# Reading a minibinder against the Very short patch repair endonuclease

The target is the Very short patch repair endonuclease from Pseudomonadota.

Target sequence: MSDTLSVLERSRLMSRIHSKDTQPEMIVRRIAHKDGYRYRLHVGDLPGKPDLVFPSRRKVIFVHGCFWHGHDGCALAHQPQSNQEFWLAKLKGNKLRDSSALEQLAILGWKALVIWECELKDTDAVQRKIRSFLD

Starting binder sequence: PVRIKDIRVDDGMVAMIAEDGHMAMMPIDPEMQELLNMAARGKELSEETLQKIEAVFRELIRQLEAQQ

The predicted pose of the binder on its target:
């Protein structure tokens, strides 16, 4: 590849970008809001920096990207053919951080729900899961 | 030319996954992570910002090409 990308190549690459602050987290926030649950974002001193925090209920929700958090058996959790040692170390670190955050939240008296990116294909099921968890 | 399947951004890292399954990764600082988040949301970005993001793409593509 040359040192310069064409406008079309750059635009194509831009369309491939997926991040945490995009559609999955926004869908979950909209569901919680529509159902009338009051939540806060970015409560920075809680373990794991939960995506949604419900202080009056002492509950949190994490929205996990299937790629970065290594969702077992999921098509969205890509299995690359190269750099596997580095990637597996990164995934192991992420999974340990996830487990540690859940343990620390439990010690502090918080309950946590994890919603995976792939579950958002069925928003009705996610809505029921959130209601069951929060009520 | 390498065909790119997906670009994933989280946790101070960016990953570029090729259609053949090869992957390149690099750390990114918080400013670049925010710029990539803005791009993922479809925000209109200045040419200066697009050039910063392009530099990241070029490095990732260089890494993928070196694996061939």
């Amino acid at each position: 590849m040359s040192d310069t990308l064409s406008v079309l190549e750059r635009s194509r690459l831009m369309s491939r970008i997926h991040s945490k602050d995009t559609q999955p987290e926004m869908i979950v926030r909209r569901i919680a809001h529509k159902d009338g649950y009051r939540y806060r974002l970015h409560v920075g001193d809680l373990p794991g920096k939960p995506d949604l925090v419900f202080p009056s209920r002492r509950k949190v929700i994490f929205v996990h990207g299937c790629f970065w958090h290594g969702h077992d058996g999921c098509a969205l959790a890509h299995q690359p053919q190269s750099n596997q040692e580095f990637w597996l170390a990164k995934l192991k670190g992420n999974k340990l951080r996830d487990s540690s955050a859940l343990e620390q939240l439990a010690i502090l008296g918080w309950k946590a729900l994890v919603i995976w990116e792939c579950e958002l294909k069925d928003t009705d099921a996610v809505q029921r899961k959130i209601r069951s968890f929060l009520d | 030319p390498v065909r790119i399947k997906d670009i994933r951004v989280d946790d101070g890292m960016v990953a570029m996954i090729a259609e053949d399954g090869h992957m390149a990764m690099m750390p990114i600082d918080p400013e670049m992570q925010e710029l990539l988040n803005m791009a993922a949301r479809g925000k209109e970005l200045s040419e200066e910002t697009l050039q910063k993001i392009e530099a990241v793409f070029r490095e990732l593509i260089r890494q993928l090409e070196a694996q061939q």

Every structure and every binding outcome described here is computed from models, not measured, so read each one as a prediction.

## 1. Tyrosine in place of Met23

Does the mutant with tyrosine in place of Met23, on the binder's third strand, retain less affinity for the target than the incumbent, which here is the starting design?

No, its predicted affinity is about the same, and the starting design stays the incumbent. Met23 packs on the target's Phe67, Pro80 and Trp87, and its backbone hydrogen-bonds to Ser82 and Asn83. Tyr23 keeps only the packing on Pro80 and Trp87. A likely reason for the even result is that tyrosine, also large and partly nonpolar, still covers those two residues.

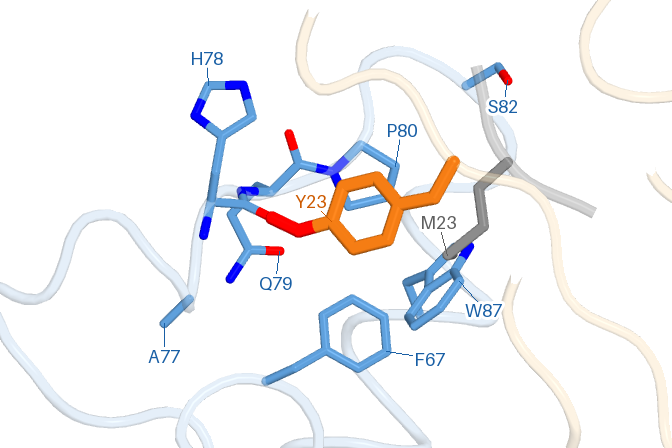
Tyrosine in place of Met23, with the target's Phe67, Pro80 and Trp87 among the residues drawn; the old side chain is gray, the new one orange and the target blue. Dashes in these pictures mark polar contacts in a single prediction; the description keeps to bonds found in a majority of the models.

## 2. Alanine in place of Val9, lysine in place of Glu47

Do alanine in place of Val9, on the first strand, and lysine in place of Glu47, on the second helix, together reduce the binder's affinity for the target?

No, the model leaves it about as it was, and the incumbent stands. Val9 meets the target through a backbone-to-backbone hydrogen bond with His18, and Ala9 keeps it. Glu47 forms a salt bridge with the target's Arg10; Lys47, carrying the same charge as that arginine, has no steady contact. Leu50 also stops packing on Met14. The pair's even ranking suggests that the salt bridge matters less than it looks.

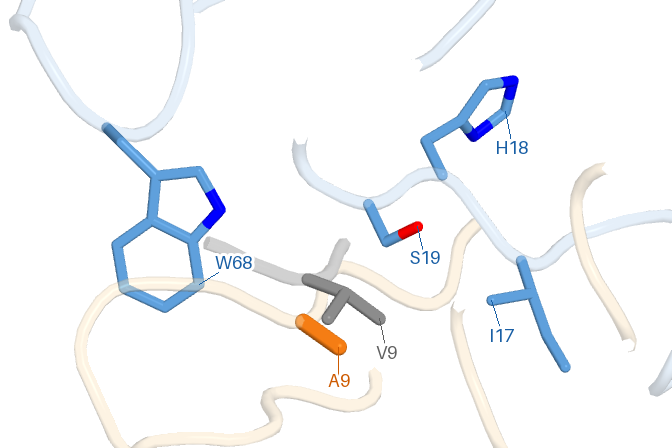
Alanine in place of Val9, with the target's Ile17, His18, Ser19 and Trp68.

## 3. Asparagine in place of Ile7, leucine in place of Gln67

Is the mutant with asparagine in place of Ile7, on the first strand, and leucine in place of Gln67, near the end of the second helix, a stronger or weaker binder than the incumbent?

Weaker, by prediction, so it is not carried forward. In the incumbent, Ile7 packs on the target's Leu13, Arg16 and Ile17 and shares backbone hydrogen bonds with Arg16 and His18, while Gln67 hydrogen-bonds to Ser82. The model finds no placement of the mutant reliable enough to read new contacts from. Polar asparagine is probably a poor match for Leu13 and Ile17, though the two edits are not separated.

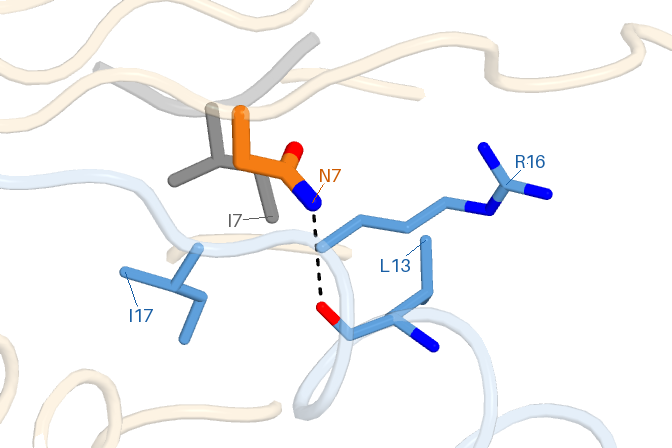
Asparagine in place of Ile7, with the target's Leu13, Arg16 and Ile17.

## 4. Glutamate in place of Ile7, lysine in place of Arg8

Rank the mutant with glutamate in place of Ile7 and lysine in place of Arg8, neighbors on the first strand, against the incumbent: which binds the target more strongly?

The incumbent, by a wide predicted margin, and it keeps its place. Ile7 is the residue packed on the target's Leu13, Arg16 and Ile17. Arg8 packs on His18, Phe67 and Trp68 and forms a salt bridge with Glu117. The mutant's position on the target cannot be modeled with confidence, so its contacts are unknown. A charged side chain facing Leu13 and Ile17 is a plausible cause, but the lysine may contribute.

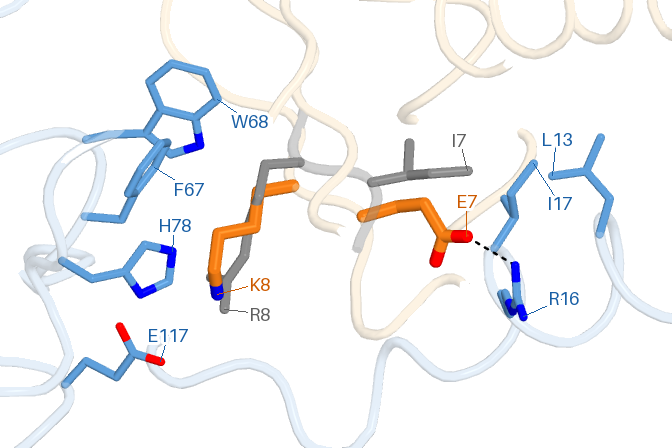
Glutamate in place of Ile7 and lysine in place of Arg8, with the target's Leu13, Ile17, Trp68 and Glu117 among the residues drawn.

## 5. Leucine in place of Val9, methionine in place of Ala15

Would you expect leucine in place of Val9, on the first strand, and methionine in place of Ala15, on the second, to loosen this binder's hold on the target?

Yes, the prediction is that it loosens greatly, and the incumbent stays. Val9 pairs with His18 through its backbone, and Ala15 packs on the target's Phe67 and Trp68. Once both are enlarged, the model no longer settles on a dependable arrangement. Extra bulk may not fit here, but nothing shows which of the two side chains is to blame.

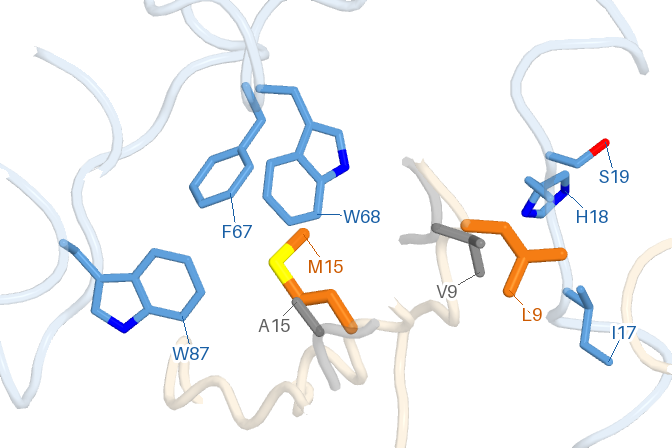
Leucine in place of Val9 and methionine in place of Ala15, with the target's His18, Phe67, Trp68 and Trp87 among the residues drawn.

## 6. Glutamine in place of Ile7, asparagine in place of Ala40

Does the mutant with glutamine in place of Ile7, on the first strand, and asparagine in place of Ala40, on the first helix, retain less affinity for the target than the incumbent?

Yes, far less is predicted, and the incumbent is unchanged. Ile7 and Ala40 both pack on the target's Ile17, and Ile7 also reaches Leu13 and Arg16. Both replacements are polar, and the modeled complex becomes too uncertain to list contacts. Losing nonpolar cover over Ile17 is a reasonable inference, with the share of each edit unknown.

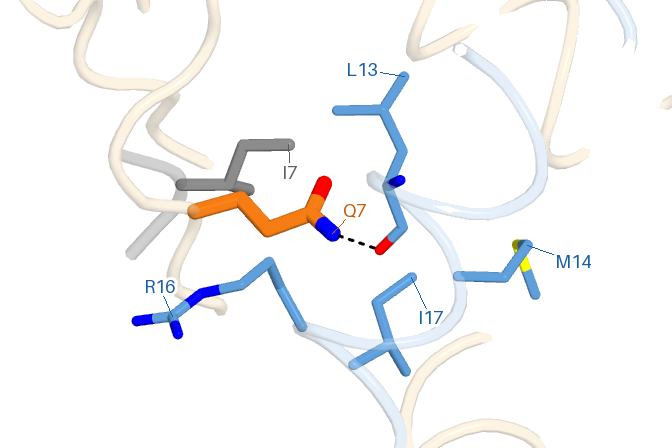
Glutamine in place of Ile7, with the target's Leu13, Met14, Arg16 and Ile17.

## 7. Tyrosine in place of Arg8, glutamine in place of Met13

Do tyrosine in place of Arg8, on the first strand, and glutamine in place of Met13, on the second, reduce the binder's affinity for the target?

No, they are predicted to raise it, and the mutant becomes the incumbent with both edits. Arg8 gives up its salt bridge with Glu117, but Tyr8 still packs on the target's His18, Phe67 and Trp68, adds His78, and hydrogen-bonds to His78 and the backbone of Leu76. Met13 packs on Trp68 and Phe86; Gln13 keeps Trp68 and gains a hydrogen bond to Lys90. Nearby, Asp6 gains a salt bridge with Arg16, while Asp11 loses one with Lys90. An aromatic side chain plausibly suits the ring-rich patch around Tyr8, but the gain belongs to the pair.

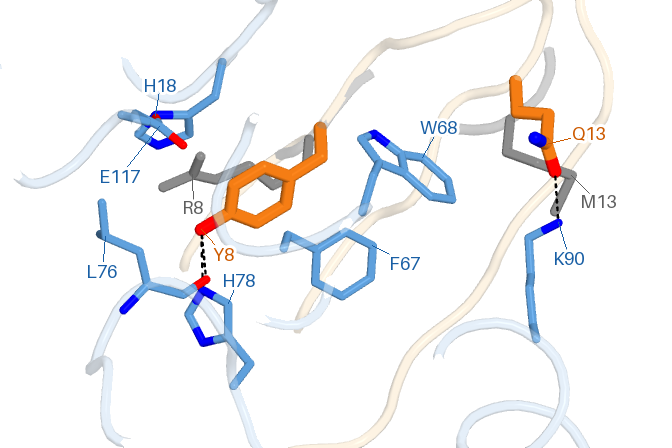
Tyrosine in place of Arg8 and glutamine in place of Met13, with the target's Phe67, Trp68, His78 and Lys90 among the residues drawn.

## 8. Valine in place of Ile17, arginine in place of Leu50

Is the mutant with valine in place of Ile17, on the second strand, and arginine in place of Leu50, on the second helix, a stronger or weaker binder than the incumbent?

Stronger, according to the prediction, so both edits are carried forward. Val17 packs on the target's Phe67 and His78 just as Ile17 does. Arg50 still packs on Arg10 and Met14, though it now sits near Arg10 with the same charge. Leu45 newly packs on Met14. These contacts do not clearly account for the improvement.

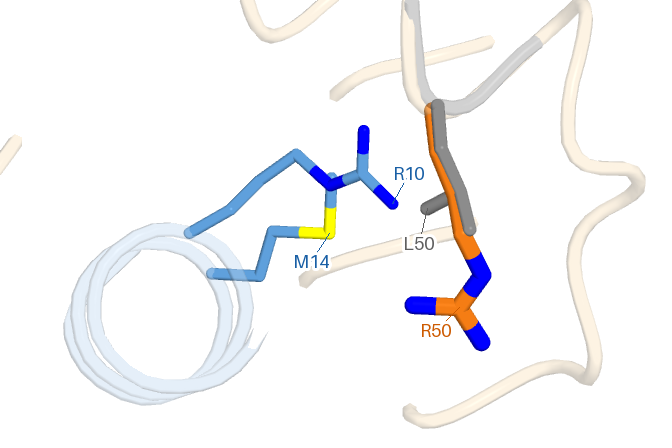
Arginine in place of Leu50, with the target's Arg10 and Met14.

## 9. Arginine in place of Tyr8, methionine in place of Gln13

Rank the mutant with arginine in place of Tyr8 and methionine in place of Gln13, on the first and second strands, against the incumbent: which binds the target more strongly?

The incumbent, by a large predicted margin, and it remains. Arg8 recovers the salt bridge with the target's Glu117 but loses both the packing and the hydrogen bond that Tyr8 makes with His78. Met13 packs on Phe86, giving up Trp68 and the hydrogen bond to Lys90. Asp6 also loses its salt bridge with Arg16. This pair restores the starting residues, so the result supports tyrosine and glutamine as a pair without ranking one above the other.

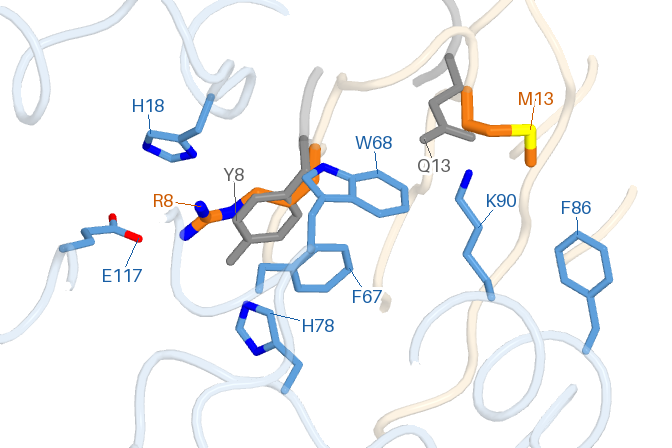
Arginine in place of Tyr8 and methionine in place of Gln13, with the target's Trp68, His78, Lys90 and Glu117 among the residues drawn.

## 10. Asparagine in place of Met23

Would you expect asparagine in place of Met23, on the third strand, to loosen this binder's hold on the target?

Yes, the predicted loss is large, and the incumbent stays. Met23 packs on the target's Phe67, His78, Gln79, Pro80 and Trp87. Asn23 gains hydrogen bonds, one from its backbone to Ser82 and one to Trp87, but loses all that packing. Being the only edit, it bears the whole result: a small polar side chain probably cannot replace the nonpolar cover that methionine gives.

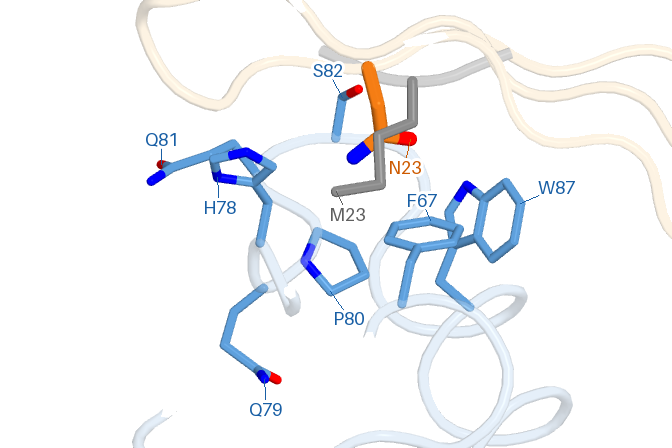
Asparagine in place of Met23, with the target's Phe67, His78, Pro80 and Trp87 among the residues drawn.

## 11. Asparagine in place of Ala15, methionine in place of Glu47

Does the mutant with asparagine in place of Ala15, on the second strand, and methionine in place of Glu47, on the second helix, retain less affinity for the target than the incumbent?

Yes, much less by prediction, and the incumbent is kept. Ala15 packs on the target's Phe67 and Trp68, and Glu47 holds a salt bridge with Arg10. With both changed, the model gives no trustworthy contacts. Asparagine, like the methionine tried earlier at position 15, is larger than alanine, so tight space there is a fair suspicion. Methionine at 47 is not tested alone.

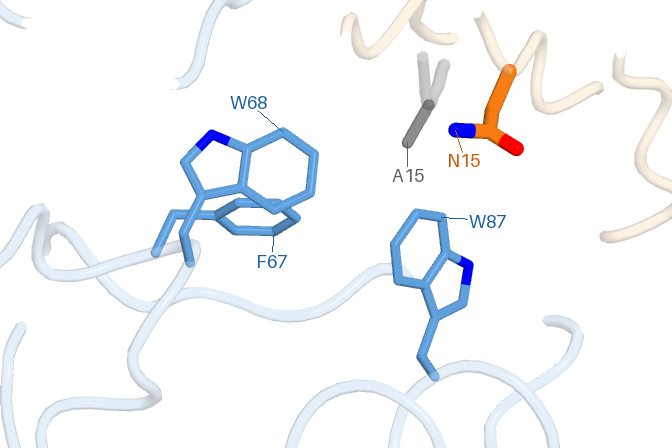
Asparagine in place of Ala15, with the target's Phe67, Trp68 and Trp87.

## 12. Leucine in place of Arg41

Does leucine in place of Arg41, on the first helix, reduce the binder's affinity for the target?

No, it is predicted to raise it, and the edit joins the incumbent. Arg41 and Leu41 both pack on the target's Thr22. Around them, Gln33 gains a hydrogen bond to Asp21, although Asp10 comes close to that same aspartate with like charge. Arg41's charge has no listed partner on the target, so an uncharged side chain may simply suit this packing better.

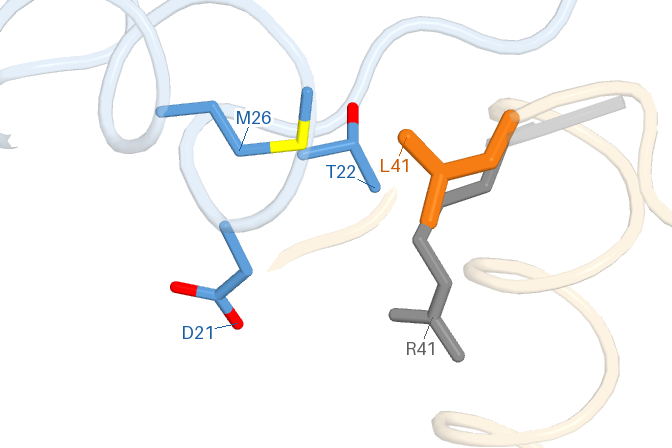
Leucine in place of Arg41, with the target's Asp21, Thr22 and Met26.

## 13. Glycine in place of Ala39, arginine in place of Glu54

Is the mutant with glycine in place of Ala39, on the first helix, and arginine in place of Glu54, on the second, a stronger or weaker binder than the incumbent?

Neither; the two are predicted to be about level, and the incumbent stays. Ala39 packs on the target's Met14, which Gly39 hardly reaches. Glu54 forms a salt bridge with Arg10 and hydrogen-bonds to the backbone of Leu5. Arg54 instead hydrogen-bonds to the backbone of Asp3 and sits near Arg10 with like charge. Glu47 loses its own salt bridge with Arg10 as well. The contacts alone would suggest a loss, and they do not explain why none is predicted.

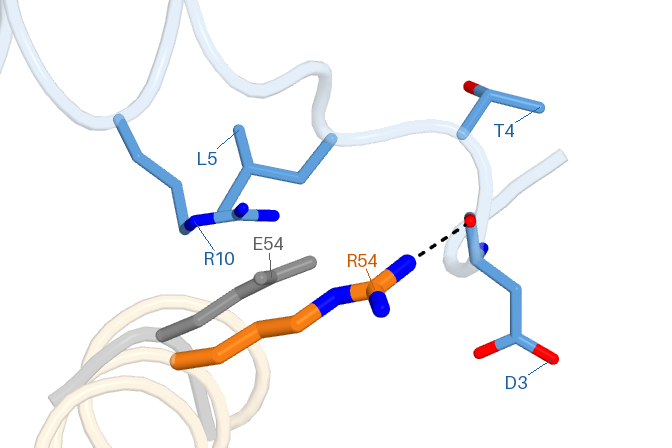
Arginine in place of Glu54, with the target's Asp3, Thr4, Leu5 and Arg10.

## 14. Asparagine in place of Leu45, leucine in place of Glu54

Rank the mutant with asparagine in place of Leu45, in a loop, and leucine in place of Glu54, on the second helix, against the incumbent: which binds the target more strongly?

Neither; the predictions put them about equal, and the incumbent stands. Leu45 packs on the target's Met14, while Asn45 has no steady contact. Leu54 still packs on Arg10 but drops the salt bridge and the hydrogen bond to Leu5's backbone. Ile61 newly packs on Leu5, which may offset a little of this.

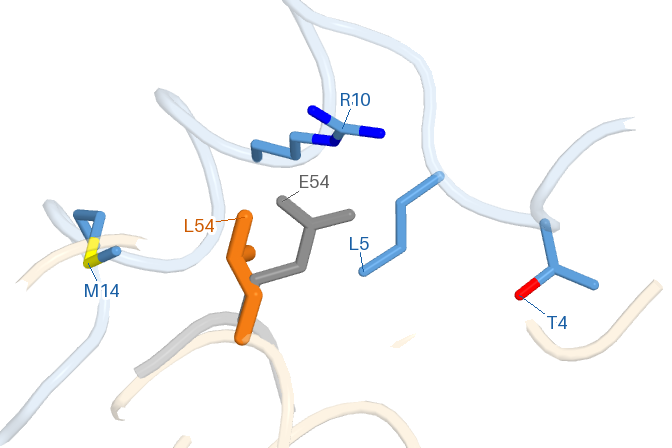
Leucine in place of Glu54, with the target's Thr4, Leu5, Arg10 and Met14.

## 15. Isoleucine in place of Ala39, glutamine in place of Glu47

Would you expect isoleucine in place of Ala39, on the first helix, and glutamine in place of Glu47, on the second, to loosen this binder's hold on the target?

No, the predicted hold is about unchanged, and so is the incumbent. Ile39 keeps Ala39's packing on the target's Met14 and adds Ile17. Gln47, lacking a charge, loses the salt bridge with Arg10, and Phe57 no longer packs on Ile17. Small gains and losses may cancel here.

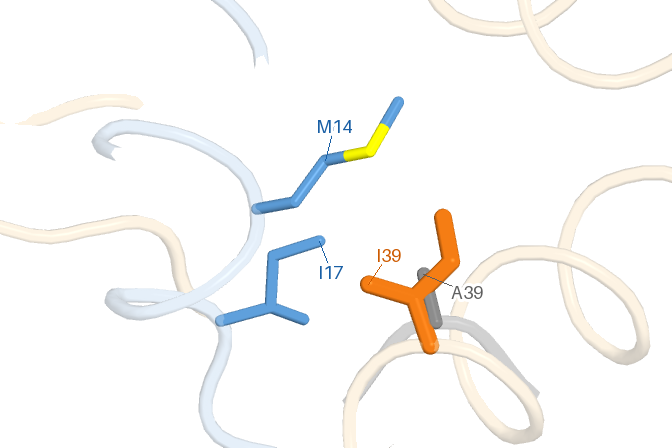
Isoleucine in place of Ala39, with the target's Met14 and Ile17.

## 16. Phenylalanine in place of Ala24, arginine in place of Gln51

Does the mutant with phenylalanine in place of Ala24, on the third strand, and arginine in place of Gln51, on the second helix, retain less affinity for the target than the incumbent?

No, it retains about the same in the prediction, and the incumbent is kept. Ala24 only grazes the target's Trp87, and so does Phe24 despite its size. Gln51 lies at the fringe of Arg10, and Arg51 has no steady contact. Met25 stops packing on Lys90. Both positions lie at the margin of the interface, which probably explains the small effect.

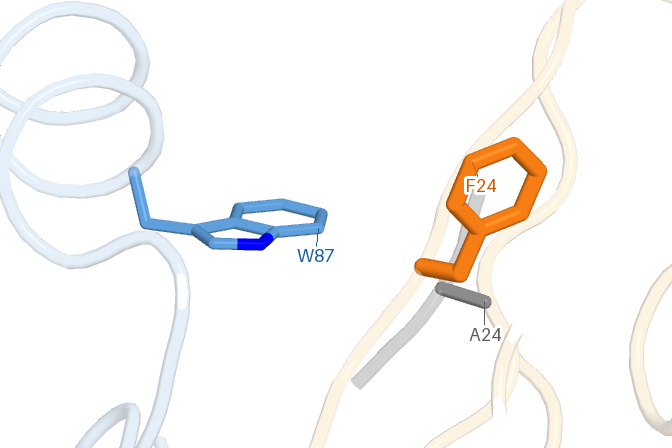
Phenylalanine in place of Ala24, with the target's Trp87.

## 17. Glutamine in place of Ile4, tyrosine in place of Met23

Do glutamine in place of Ile4, in the loop before the first strand, and tyrosine in place of Met23, on the third strand, reduce the binder's affinity for the target?

Yes, sharply, by prediction, and the incumbent stays. Ile4 packs on the target's Leu13 and hydrogen-bonds through its backbone to Arg12; Gln4 loses both and packs on Arg16. Tyr23 keeps Phe67, Pro80 and Trp87 but not His78. Ile7 also stops packing on Leu13. Since tyrosine at 23 alone is neutral in the starting design, polar glutamine near Leu13 is the likelier culprit, though the backgrounds differ.

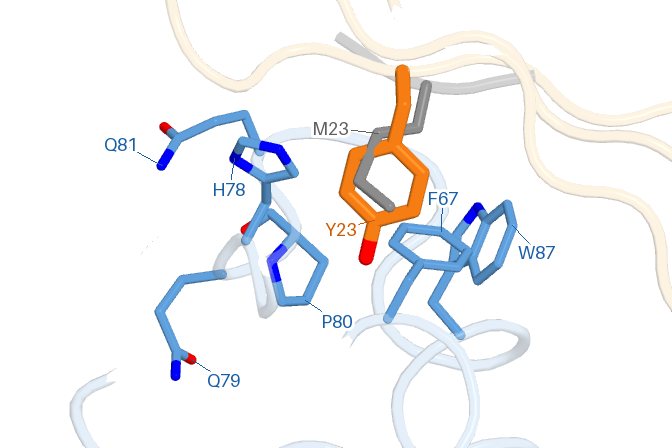
Tyrosine in place of Met23, with the target's Phe67, His78, Pro80 and Trp87 among the residues drawn.

## 18. Asparagine in place of Asp20, threonine in place of Pro27

Is the mutant with asparagine in place of Asp20, in a loop, and threonine in place of Pro27, on the third strand, a stronger or weaker binder than the incumbent?

Stronger, the prediction says, and both edits are carried forward. Neither position does much at the interface: residue 20 just brushes the target's Gln81 before and after, and residue 27 has no steady contact either way. Elsewhere, His22 newly packs on Gln81, and Met23's backbone gains a hydrogen bond to Ser82. How the edits would cause this is not clear from the contacts.

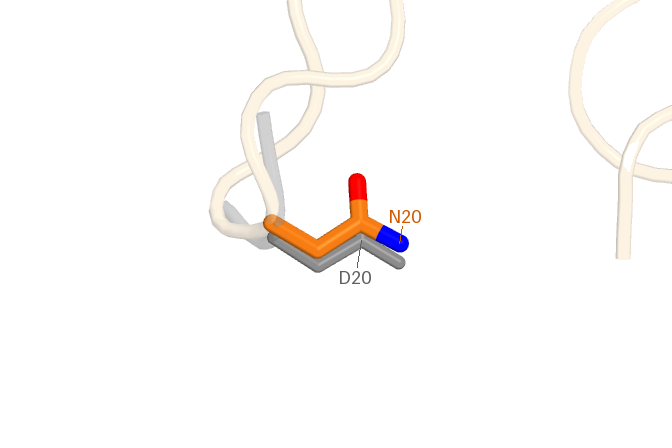
Asparagine in place of Asp20, with no target residue close enough to be drawn.

## Which design stands at the end?

The last mutant is the overall best, and its predicted binding is far stronger than that of the starting design. It carries Tyr8, Gln13, Val17, Asn20, Thr27, Leu41 and Arg50.

Final binder sequence: PVRIKDIYVDDGQVAMVAENGHMAMMTIDPEMQELLNMAALGKELSEETRQKIEAVFRELIRQLEAQQ

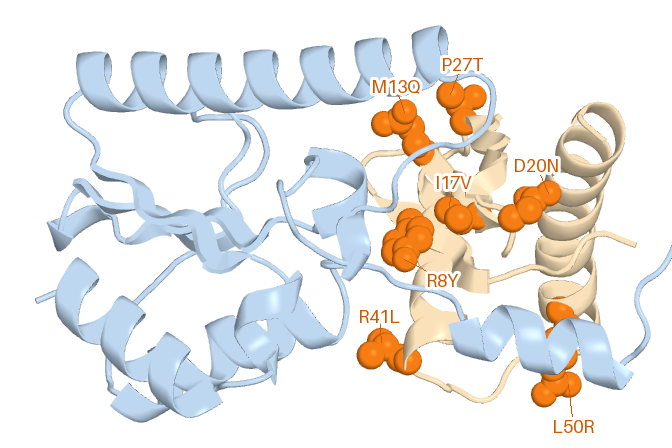
The whole final complex, with the target pale blue, the binder pale orange and the side chains that differ from the start shown as orange spheres.

## What does this target want from a binder?

The predictions favor a nonpolar first strand against the target's Leu13 and Ile17. Ile7 is the clearest case: asparagine, glutamate and glutamine all fare worse there, though always alongside another edit. Ile4 probably follows the same rule, on the evidence of one pair.

Around Phe67, Trp68 and His78, the predictions favor Tyr8 together with Gln13, which also reaches Lys90. The pair helps when introduced and costs heavily when reversed, but its halves are never separated. Ala15 is best left small, since both larger replacements sit in mutants that fail badly. Position 23 needs a large side chain with nonpolar surface: methionine serves well, tyrosine is tolerated in the starting design, and asparagine is costly on its own.

On the helices, leucine at 41 is favored over arginine beside Thr22. The salt bridges from Glu47 and Glu54 to Arg10 look useful, yet several mutants lose them at no predicted cost, so they are weak grounds for choosing a design. The gains from the pair at 17 and 50, and from the pair at 20 and 27, are worth keeping but remain unexplained.

What to avoid, then, is polar or charged side chains facing Leu13 and Ile17, added bulk at Ala15, and a small polar residue at 23.